The target is a cupin 2 conserved barrel domain-containing protein from Actinomycetes; the sequence shown may be a single domain of it. The site of interest consists mostly of loops, with short stretches of strand and a little helix. The binder is a nanobody (VHH) of 112 residues.

Target sequence: METPKELSKIFTEDHFKNYPKVLVPQNFEDERGIIKNIADGKLGDVAVITSKANSVRANHVHDNDWHLSYIVSGSMKYFWKNEVETGETKSIVVKAGEMVYTPKKSPHKMQFLEDSTFIAISQLSRVQENYEEDTKRLPDNFFE

Starting nanobody: EVQLVESGGGLVQAGGSLRLSCVASGIITDDDLMAWYRQPPGNERDWVATIYRSGTYYADSVKGRFTVSRDNAKNTLYLQMNSLEPEDTATYYCWDSKYDIWGQGTLVTVSS

Backbone model:
């Protein structure tokens, strides 16, 4: 999986080898605690998002935008489809401390398994006009 | 404004085939996510199939029997329906996700 060109050199291709999960690229730990540098580079938007258990987010595809989603607390089931394999639905559970990469043009859905907080990092700004122009909604049962 | 017009519906016996067309009044490209839905009599609209770039995606009830495709040069989306069953009876709608627009629908009736 190629590293998005907007991200800094702290990401290497090795961090993306377990796609869709991506390794946190840098951690610094001392007696006070841990600093996790989860992304660096040319970022368009950073948001903290809370989601109630059993809620759904995304269920869409972006033409140009990519995201990183870092789970601060809680957990989600992350769904995606592999275009090459005739659109087979895939899923993985993403837990606190883990991060996923959503490349552009990748259909995806987030189903929260418990009350969760995550950091969403996007290439493009989440200003409503840019988000709507780049985002295409999927049918509710697309990943069933 | 873009408009979608479905055609190709009609009456067919179980086991038969039909090909639906959806002509768009504007230009469509591979980056347009388009879908077929159907509304059985007295029921809500159900998703049938989606095409986006080279990917095609199907509801479980139609996998292996229906094929979605498009011809961007003709601005046309297709649904090839094979091995039709009475449960496939519905009004079929074409949908474009970007513009959130629907066609007027084309009725398919599958007799036993």
């Amino acid at each position: 999986m190629e590293t998005p060109k907007e991200l800094s050199k702290i990401f290497t291709e090795d961090h993306f080898k377990n796609y869709p999960k991506v390794l946190v690229p840098q951690n610094f730990e001392d007696e006070r605690g841990i600093i996790k540098n989860i992304a660096d580079g040319k970022l368009g938007d950073v948001a903290v998002i809370t989601s109630k258990a059993n809620s759904v987010r995304a269920n869409h595809v972006h033409d140009n935008d990519w995201h990183l989603s870092y789970i601060v607390s809680g957990s989600m089931k992350y769904f995606w489809k592999n275009e090459v394999e005739t659109g087979e639905t895939k899923s993985i559970v993403v837990k606190a401390g883990e991060m996923v990469y959503t490349p552009k043009k990748s259909p995806h859905k987030m189903q929260f398994l418990e009350d969760s907080t995550f950091i969403a990092i996007s290439q493009l700004s989440r200003v409503q006009e840019n988000y709507e122009e780049d985002t295409k909604r999927l049918p509710d049962n697309f990943f069933e | 404004e873009v408009q979608l017009v479905e055609s190709g519906g009609g009456l067919v016996q179980a086991g038969g085939s039909l090909r639906l067309s959806c002509v768009a009044s504007g230009i469509i490209t591979d980056d347009d996510l388009m879908a077929w839905y159907r509304q059985p009599p007295g029921n809500e609209r159900d998703w049938v199939a989606t095409i986006y770039r080279s990917g095609t995606y199907y509801a479980d009830s139609v996998k292996g029997r229906f094929t979605v495709s498009r011809d961007n040069a003709k601005n046309t989306l297709y649904l090839q329906m094979n091995s039709l069953e009475p449960e496939d009876t519905a009004t079929y709608y074409c949908w474009d996700s970007k513009y959130d627009i629907w066609g007027q629908g084309t009725l398919v009736t599958v007799s036993s």

All structures and binding effects here come from computation, not experiment. Residues are numbered sequentially along each chain, not by an antibody scheme. Mutations are always in the nanobody, and each mutant is compared with the parent, the best design so far. The first parent is the starting nanobody, which cannot be placed on the target with confidence.

## Mutant 1

Q: Does the CDR1 mutant D31→E, L33→S lose affinity for the target?

A: Yes, affinity is predicted to fall. One acidic side chain lengthens and a hydrophobic one becomes small and polar. Neither design has a reliable pose, so contacts cannot explain the loss. The parent stays.

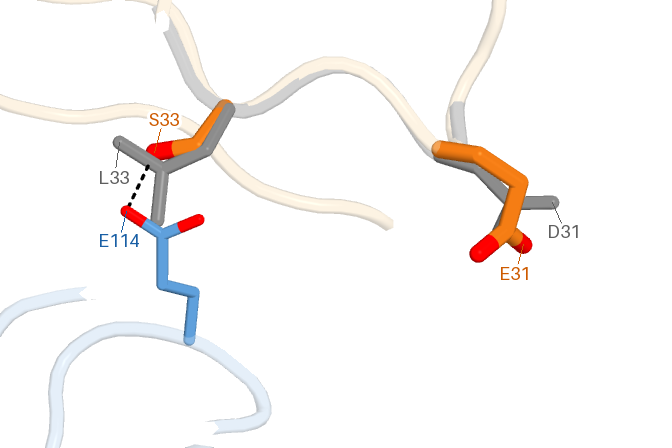
An overlay shows D31→E and L33→S with target E114, with old side chains in gray, new ones in orange and target residues in blue. Here and below, any dashes link polar atoms that lie close in one sampled model; the text goes by what most predictions agree on, which may be fewer bonds.

## Mutant 2

Q: How does S97→G, in CDR3, affect complex formation?

A: Complex formation is predicted to be disfavoured. Glycine removes a hydroxyl and loosens the backbone, but with no dependable pose the cause is unknown. The mutation is dropped.

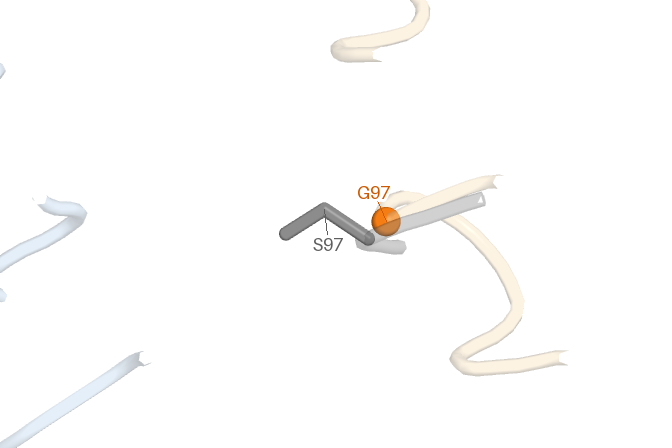
An overlay shows S97→G, with no target residue near enough to draw.

## Mutant 3

Q: Is the CDR3 mutant S97→E, D100→S a weaker or stronger partner?

A: Weaker, the prediction suggests. The pair moves a negative charge along the loop, and the binding position remains uncertain. Neither mutation is kept.

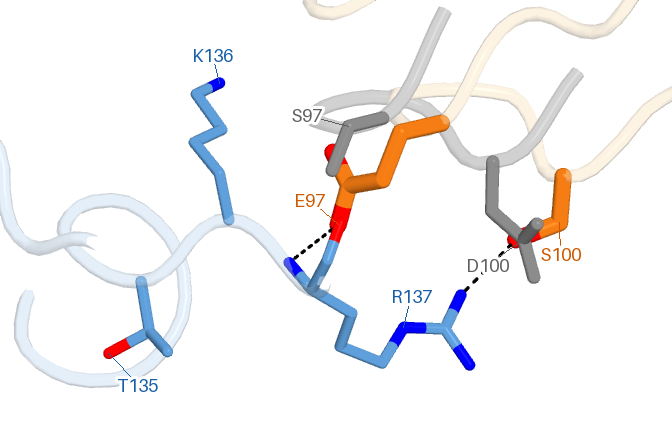
S97→E and D100→S are shown with target T135, K136 and R137.

## Mutant 4

Q: Does combining D32→G in CDR1 with Y57→Q in CDR2 cost affinity?

A: Yes, a loss is predicted. A charge and an aromatic ring disappear together, and there are no trustworthy contacts to show which matters. The parent stays.

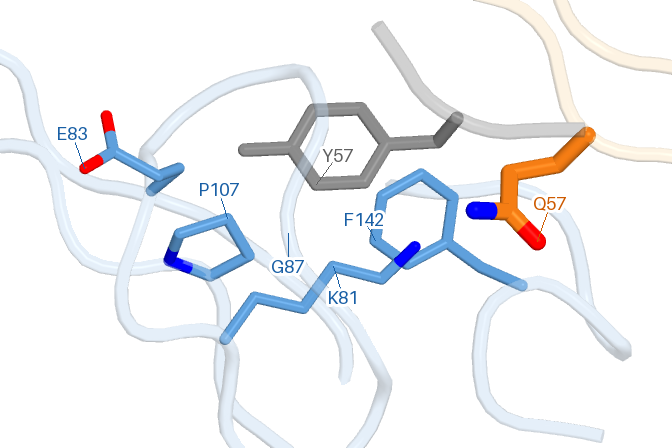
Y57→Q is shown with target K81, E83, G87, P107 and F142.

## Mutant 5

Q: What do Y52→R and Y57→G, both in CDR2, do to complex formation?

A: They are predicted to disfavour it. Two rings give way to a positive charge and a bare backbone, again without a settled pose to interpret. Both mutations are discarded.

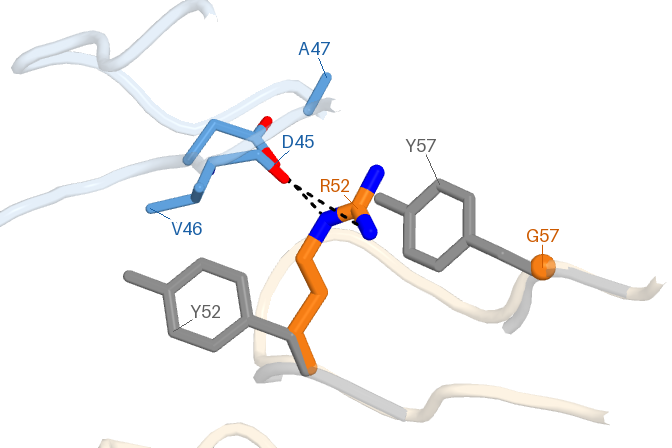
An overlay shows Y52→R and Y57→G with target D45, V46 and A47.

## Mutant 6

Q: Does L33→E, in CDR1, make a weaker or stronger partner?

A: A weaker one, by prediction. An acid replaces a hydrophobic side chain, but the uncertain pose leaves the loss unexplained. The starting nanobody remains the parent.

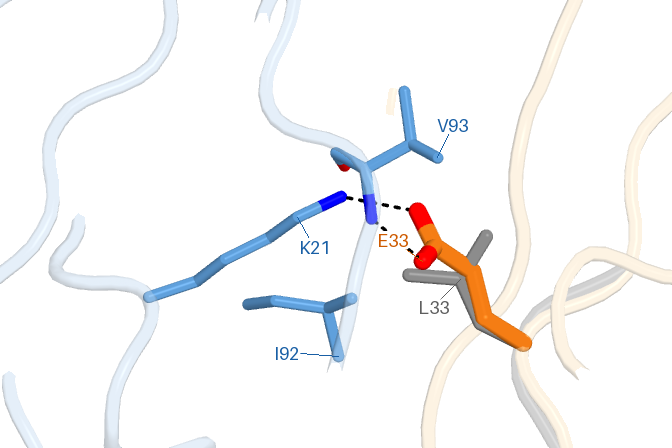
An overlay shows L33→E with target K21, I92 and V93.

## Mutant 7

Q: Does the mutant with Y57→W in CDR2 and D100→N in CDR3 lose affinity?

A: No, it is predicted to gain affinity, and a confident pose appears. W57 lies against target V84, P139 and F142, a nonpolar patch that plausibly suits tryptophan's broad ring. N100 makes no lasting contact. This points to W57, although losing the negative charge at 100 may also help. The double mutant becomes the parent.

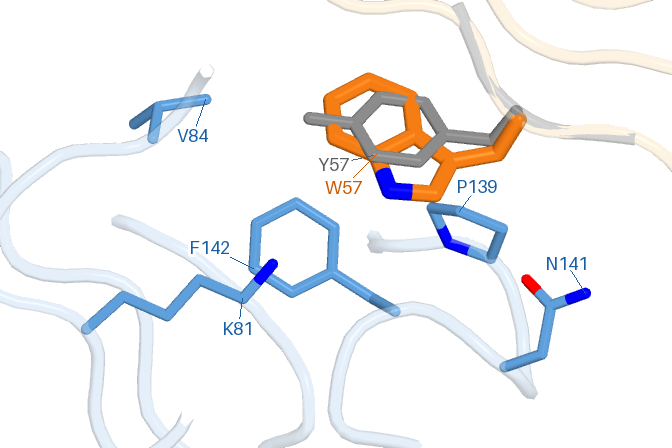
An overlay shows Y57→W with target K81, V84, P139, N141 and F142.

## Mutant 8

Q: How does complex formation respond to S54→Y and W57→Y in CDR2?

A: It is predicted to be strongly disfavoured, and the pose becomes unreliable. In the parent, S54 touches and hydrogen-bonds to target E85, while W57 covers the nonpolar patch. A bulky ring at 54 may disrupt that bond, and a smaller ring at 57 may cover too little. The two effects cannot be separated, and the parent stays.

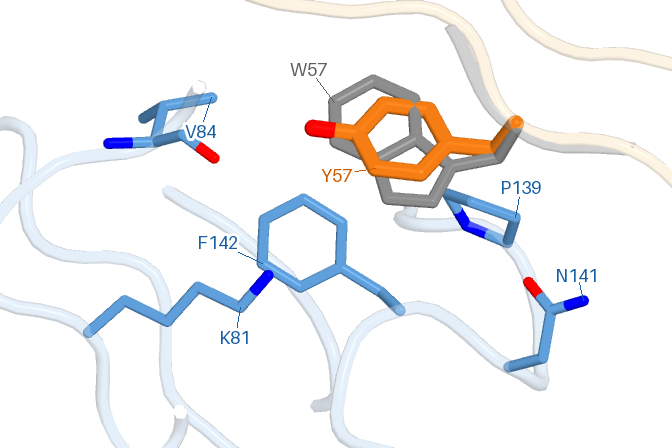
An overlay shows W57→Y with target K81, V84, P139, N141 and F142.

## Mutant 9

Q: Is the mutant with L33→G in CDR1 and R53→K in CDR2 a weaker or stronger partner?

A: Much weaker, it is predicted, with no dependable pose. The parent's L33 rests on target K136 and L138, which glycine has no side chain to reach. R53 touches target V84 and sits near the positive target K105, and lysine keeps that like charge. Lost packing at 33 is a plausible cause, but is not tested alone. Neither mutation is kept.

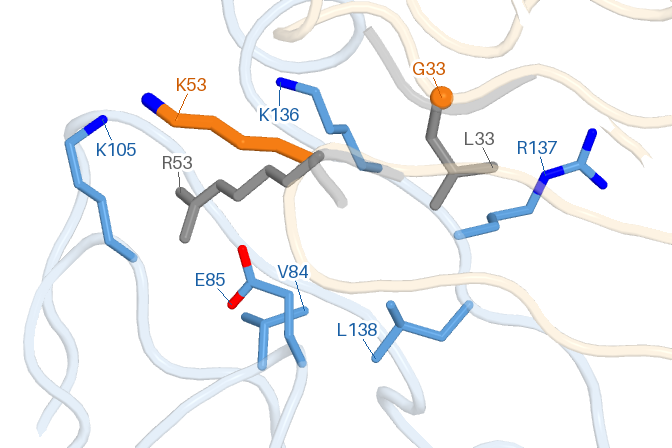
An overlay shows L33→G and R53→K with target V84, E85, K105, K136, R137 and L138.

## Mutant 10

Q: Does Y52→Q, in CDR2, cost affinity?

A: Yes, predicted affinity drops sharply, and the mutant can no longer be placed reliably. Y52 fits against target V61, V84 and K136. Flexible, polar glutamine probably cannot replace the flat ring's contact with these valines and the lysine's hydrocarbon chain. Y52 stays.

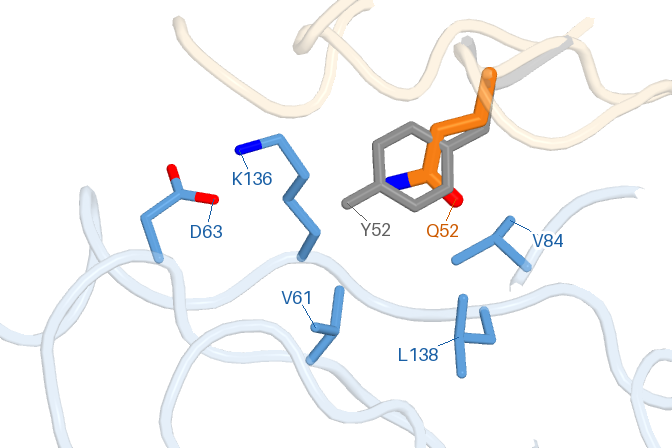
An overlay shows Y52→Q with target V61, D63, V84, K136 and L138.

## Mutant 11

Q: What happens to complex formation with W57→Y in CDR2 and S97→D in CDR3?

A: It is predicted to be heavily disfavoured, and confidence in the pose is lost. The parent's S97 only grazes target T135, K136 and R137, whereas W57 packs against target V84, P139 and F142. Both returns to tyrosine fare badly, which suggests that tryptophan matters, though each comes with a second mutation. The parent stays.

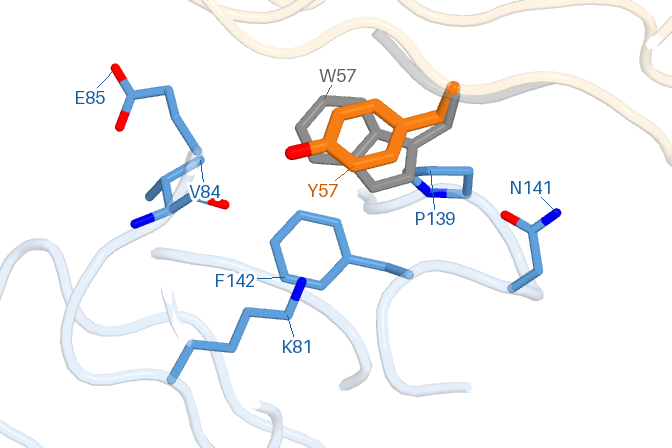
An overlay shows W57→Y with target K81, V84, E85, P139, N141 and F142.

## Mutant 12

Q: Do R53→F in CDR2 and N100→K in CDR3 make a weaker or stronger partner?

A: A stronger one, according to the prediction. R53 touches target V84 but brings a positive charge near target K105; neutral F53 instead packs against that lysine. Position 100 still has no stable contact.

The pose also shifts. Nanobody W47 and T50 now meet target F142, giving up target N141 and P139 respectively. Y52 gains a hydrogen bond to target D63, and D31 loses its salt bridge to target K136. Relief of repulsion may contribute, but neither mutation is isolated. Both pass into the new parent.

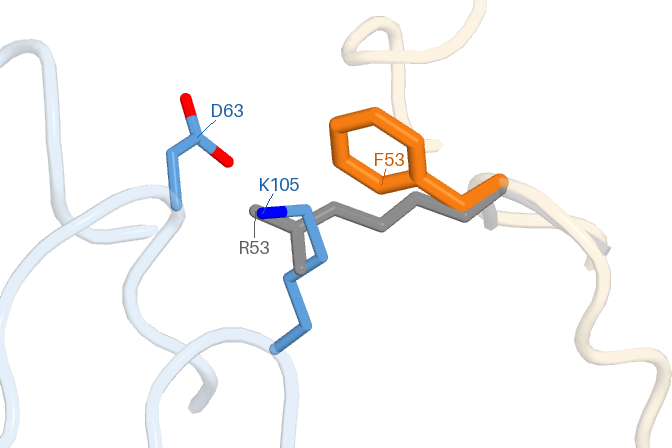
An overlay shows R53→F with target D63 and K105.

## Mutant 13

Q: Does the mutant with D31→N in CDR1 and F53→R in CDR2 lose affinity?

A: No, predicted affinity is about the same. N31 replaces an acid-to-acid approach to target D63 with a hydrogen bond and keeps the backbone hydrogen bond to target K136. R53 leaves target K105 for V84.

The pose shifts again: nanobody L33, W47 and T50 regain target L138, N141 and P139 respectively. W47 and T50 leave target F142, and Y52 loses its bond to target D63. Gains and losses may cancel, so arginine at 53 is tolerable in this pairing. The parent keeps D31 and F53.

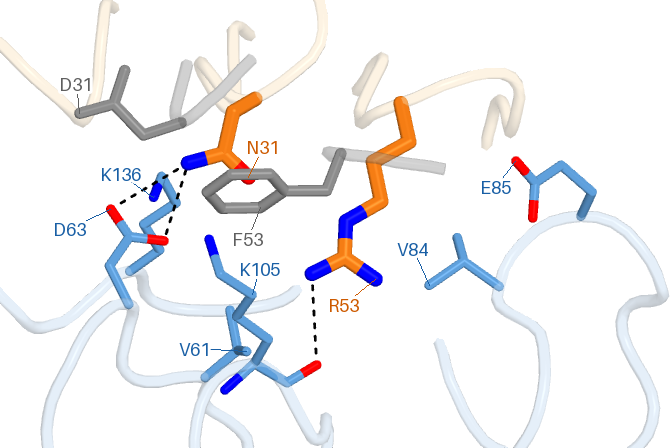
D31→N and F53→R are shown with target V61, D63, V84, E85, K105 and K136.

## Mutant 14

Q: How does Y52→N, in CDR2, affect complex formation?

A: It is predicted to be strongly disfavoured, with no reliable pose remaining. In this parent, Y52 lies against target V61 and K105 and hydrogen-bonds to target D63. Asparagine is probably too short to do both. As with glutamine, a polar group seems no substitute for the ring, and Y52 stays.

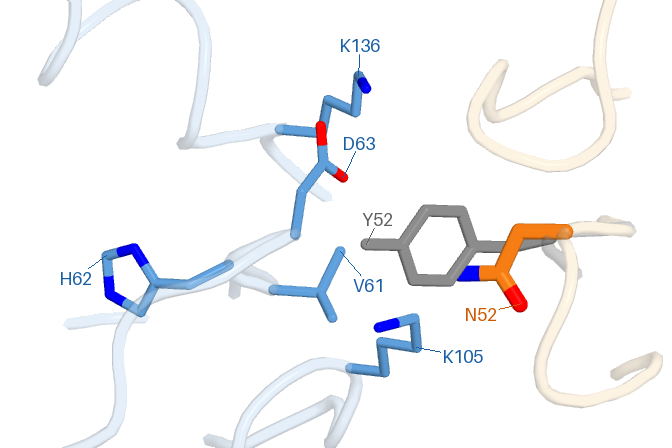
An overlay shows Y52→N with target V61, H62, D63, K105 and K136.

## Mutant 15

Q: Is the CDR1 mutant L33→I a weaker or stronger partner?

A: Weaker, in the model. Isoleucine touches target K136 just as leucine does. Nanobody D31 even gains a salt bridge to that lysine, and Y37 a contact with target P139, so the contacts do not explain the loss. Branching nearer the backbone may fit less well. L33 stays.

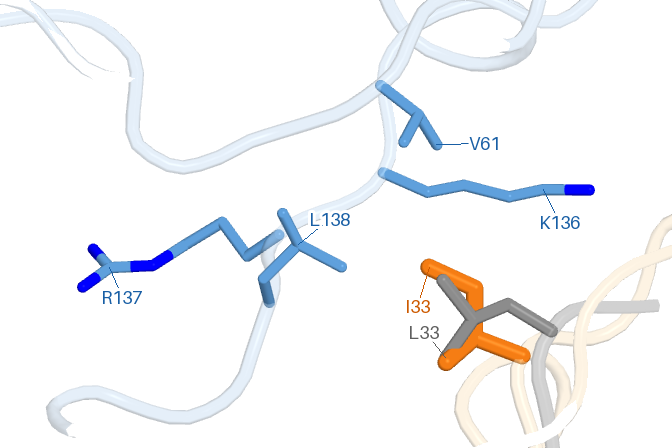
L33→I is shown with target V61, K136, R137 and L138.

## Mutant 16

Q: Does L33→R, in CDR1, cost affinity?

A: Yes, a large loss is predicted, and the pose becomes uncertain. Arginine puts a long, positive side chain where leucine rests on target K136. Repulsion may contribute, but acidic, small and isomeric replacements also fare worse, suggesting that leucine's nonpolar shape matters. The parent stays.

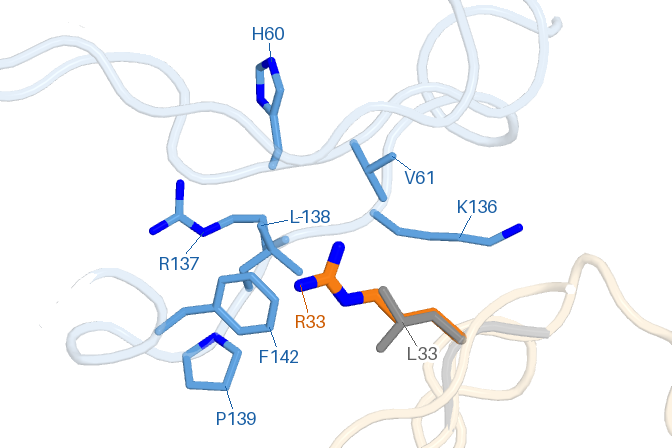
An overlay shows L33→R with target H60, V61, K136, R137, L138, P139 and F142.

## Mutant 17

Q: What does T50→V, in CDR2, do to complex formation?

A: It is predicted to favour it. T50 touches target F142, while V50 touches both P139 and F142. Swapping a hydroxyl for a methyl keeps the shape and probably suits these nonpolar rings better. Elsewhere, nanobody D31 regains its salt bridge to target K136, Y37 meets target P139, and W47 meets target N141. The mutation is kept.

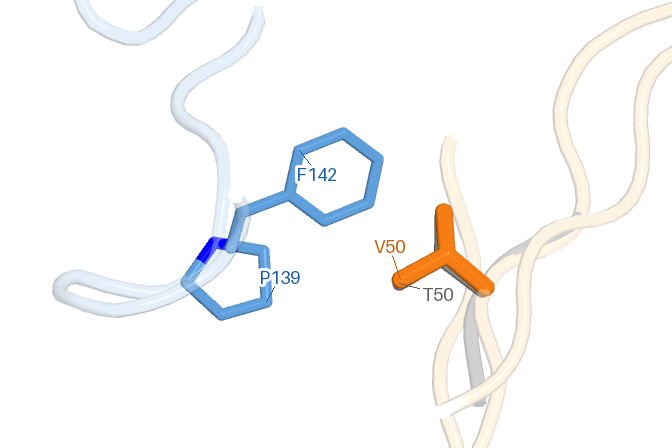
T50→V is shown with target P139 and F142.

## What this target wants

The best design is mutant 17, which differs from the start by T50→V, R53→F, Y57→W and D100→K. It has a confident modelled interface and is predicted to bind far better than the starting nanobody.

Final nanobody: EVQLVESGGGLVQAGGSLRLSCVASGIITDDDLMAWYRQPPGNERDWVAVIYFSGTWYADSVKGRFTVSRDNAKNTLYLQMNSLEPEDTATYYCWDSKYKIWGQGTLVTVSS

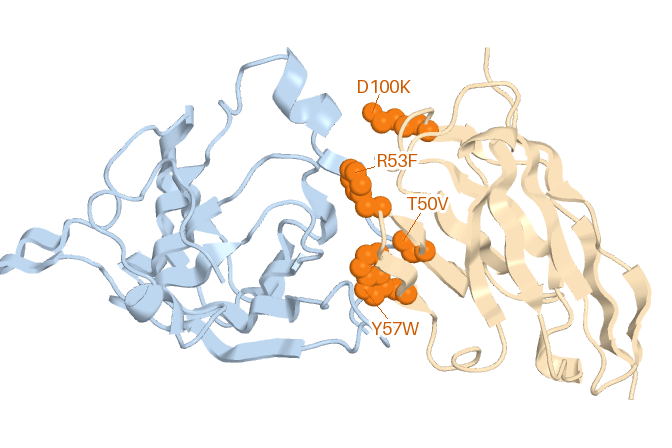
The final complex shows the target in pale blue and the nanobody in pale orange, with side chains that differ from the start as orange spheres.

The predictions favour an aromatic and nonpolar CDR2. Tryptophan at 57 now lies against target K81, E83, G87, P107 and F142 and hydrogen-bonds to the backbone of target N82. Valine at 50 covers target P139 and F142. Tyrosine at 52 packs against target V61 and K105 and hydrogen-bonds to target D63. Phenylalanine at 53 also meets target K105, though the evidence for it is less firm.

The framework contributes too, although no mutant tests it. Nanobody Y37 and W47 touch target P139, W47 also reaches target F142, and D46 and W47 hydrogen-bond to target N141. Around target K136, the predictions favour leucine at 33, accompanied by serine at 97 and aspartate at 31, which forms a salt bridge despite lying near target D63. Position 100 has no steady contact.

The changes to avoid, on these predictions, are replacing the ring at 52 with a polar side chain, substituting L33 even with isoleucine, putting glycine or an acid at 97, and shrinking W57. The evidence on acids at 97 and on W57 comes only from paired mutations.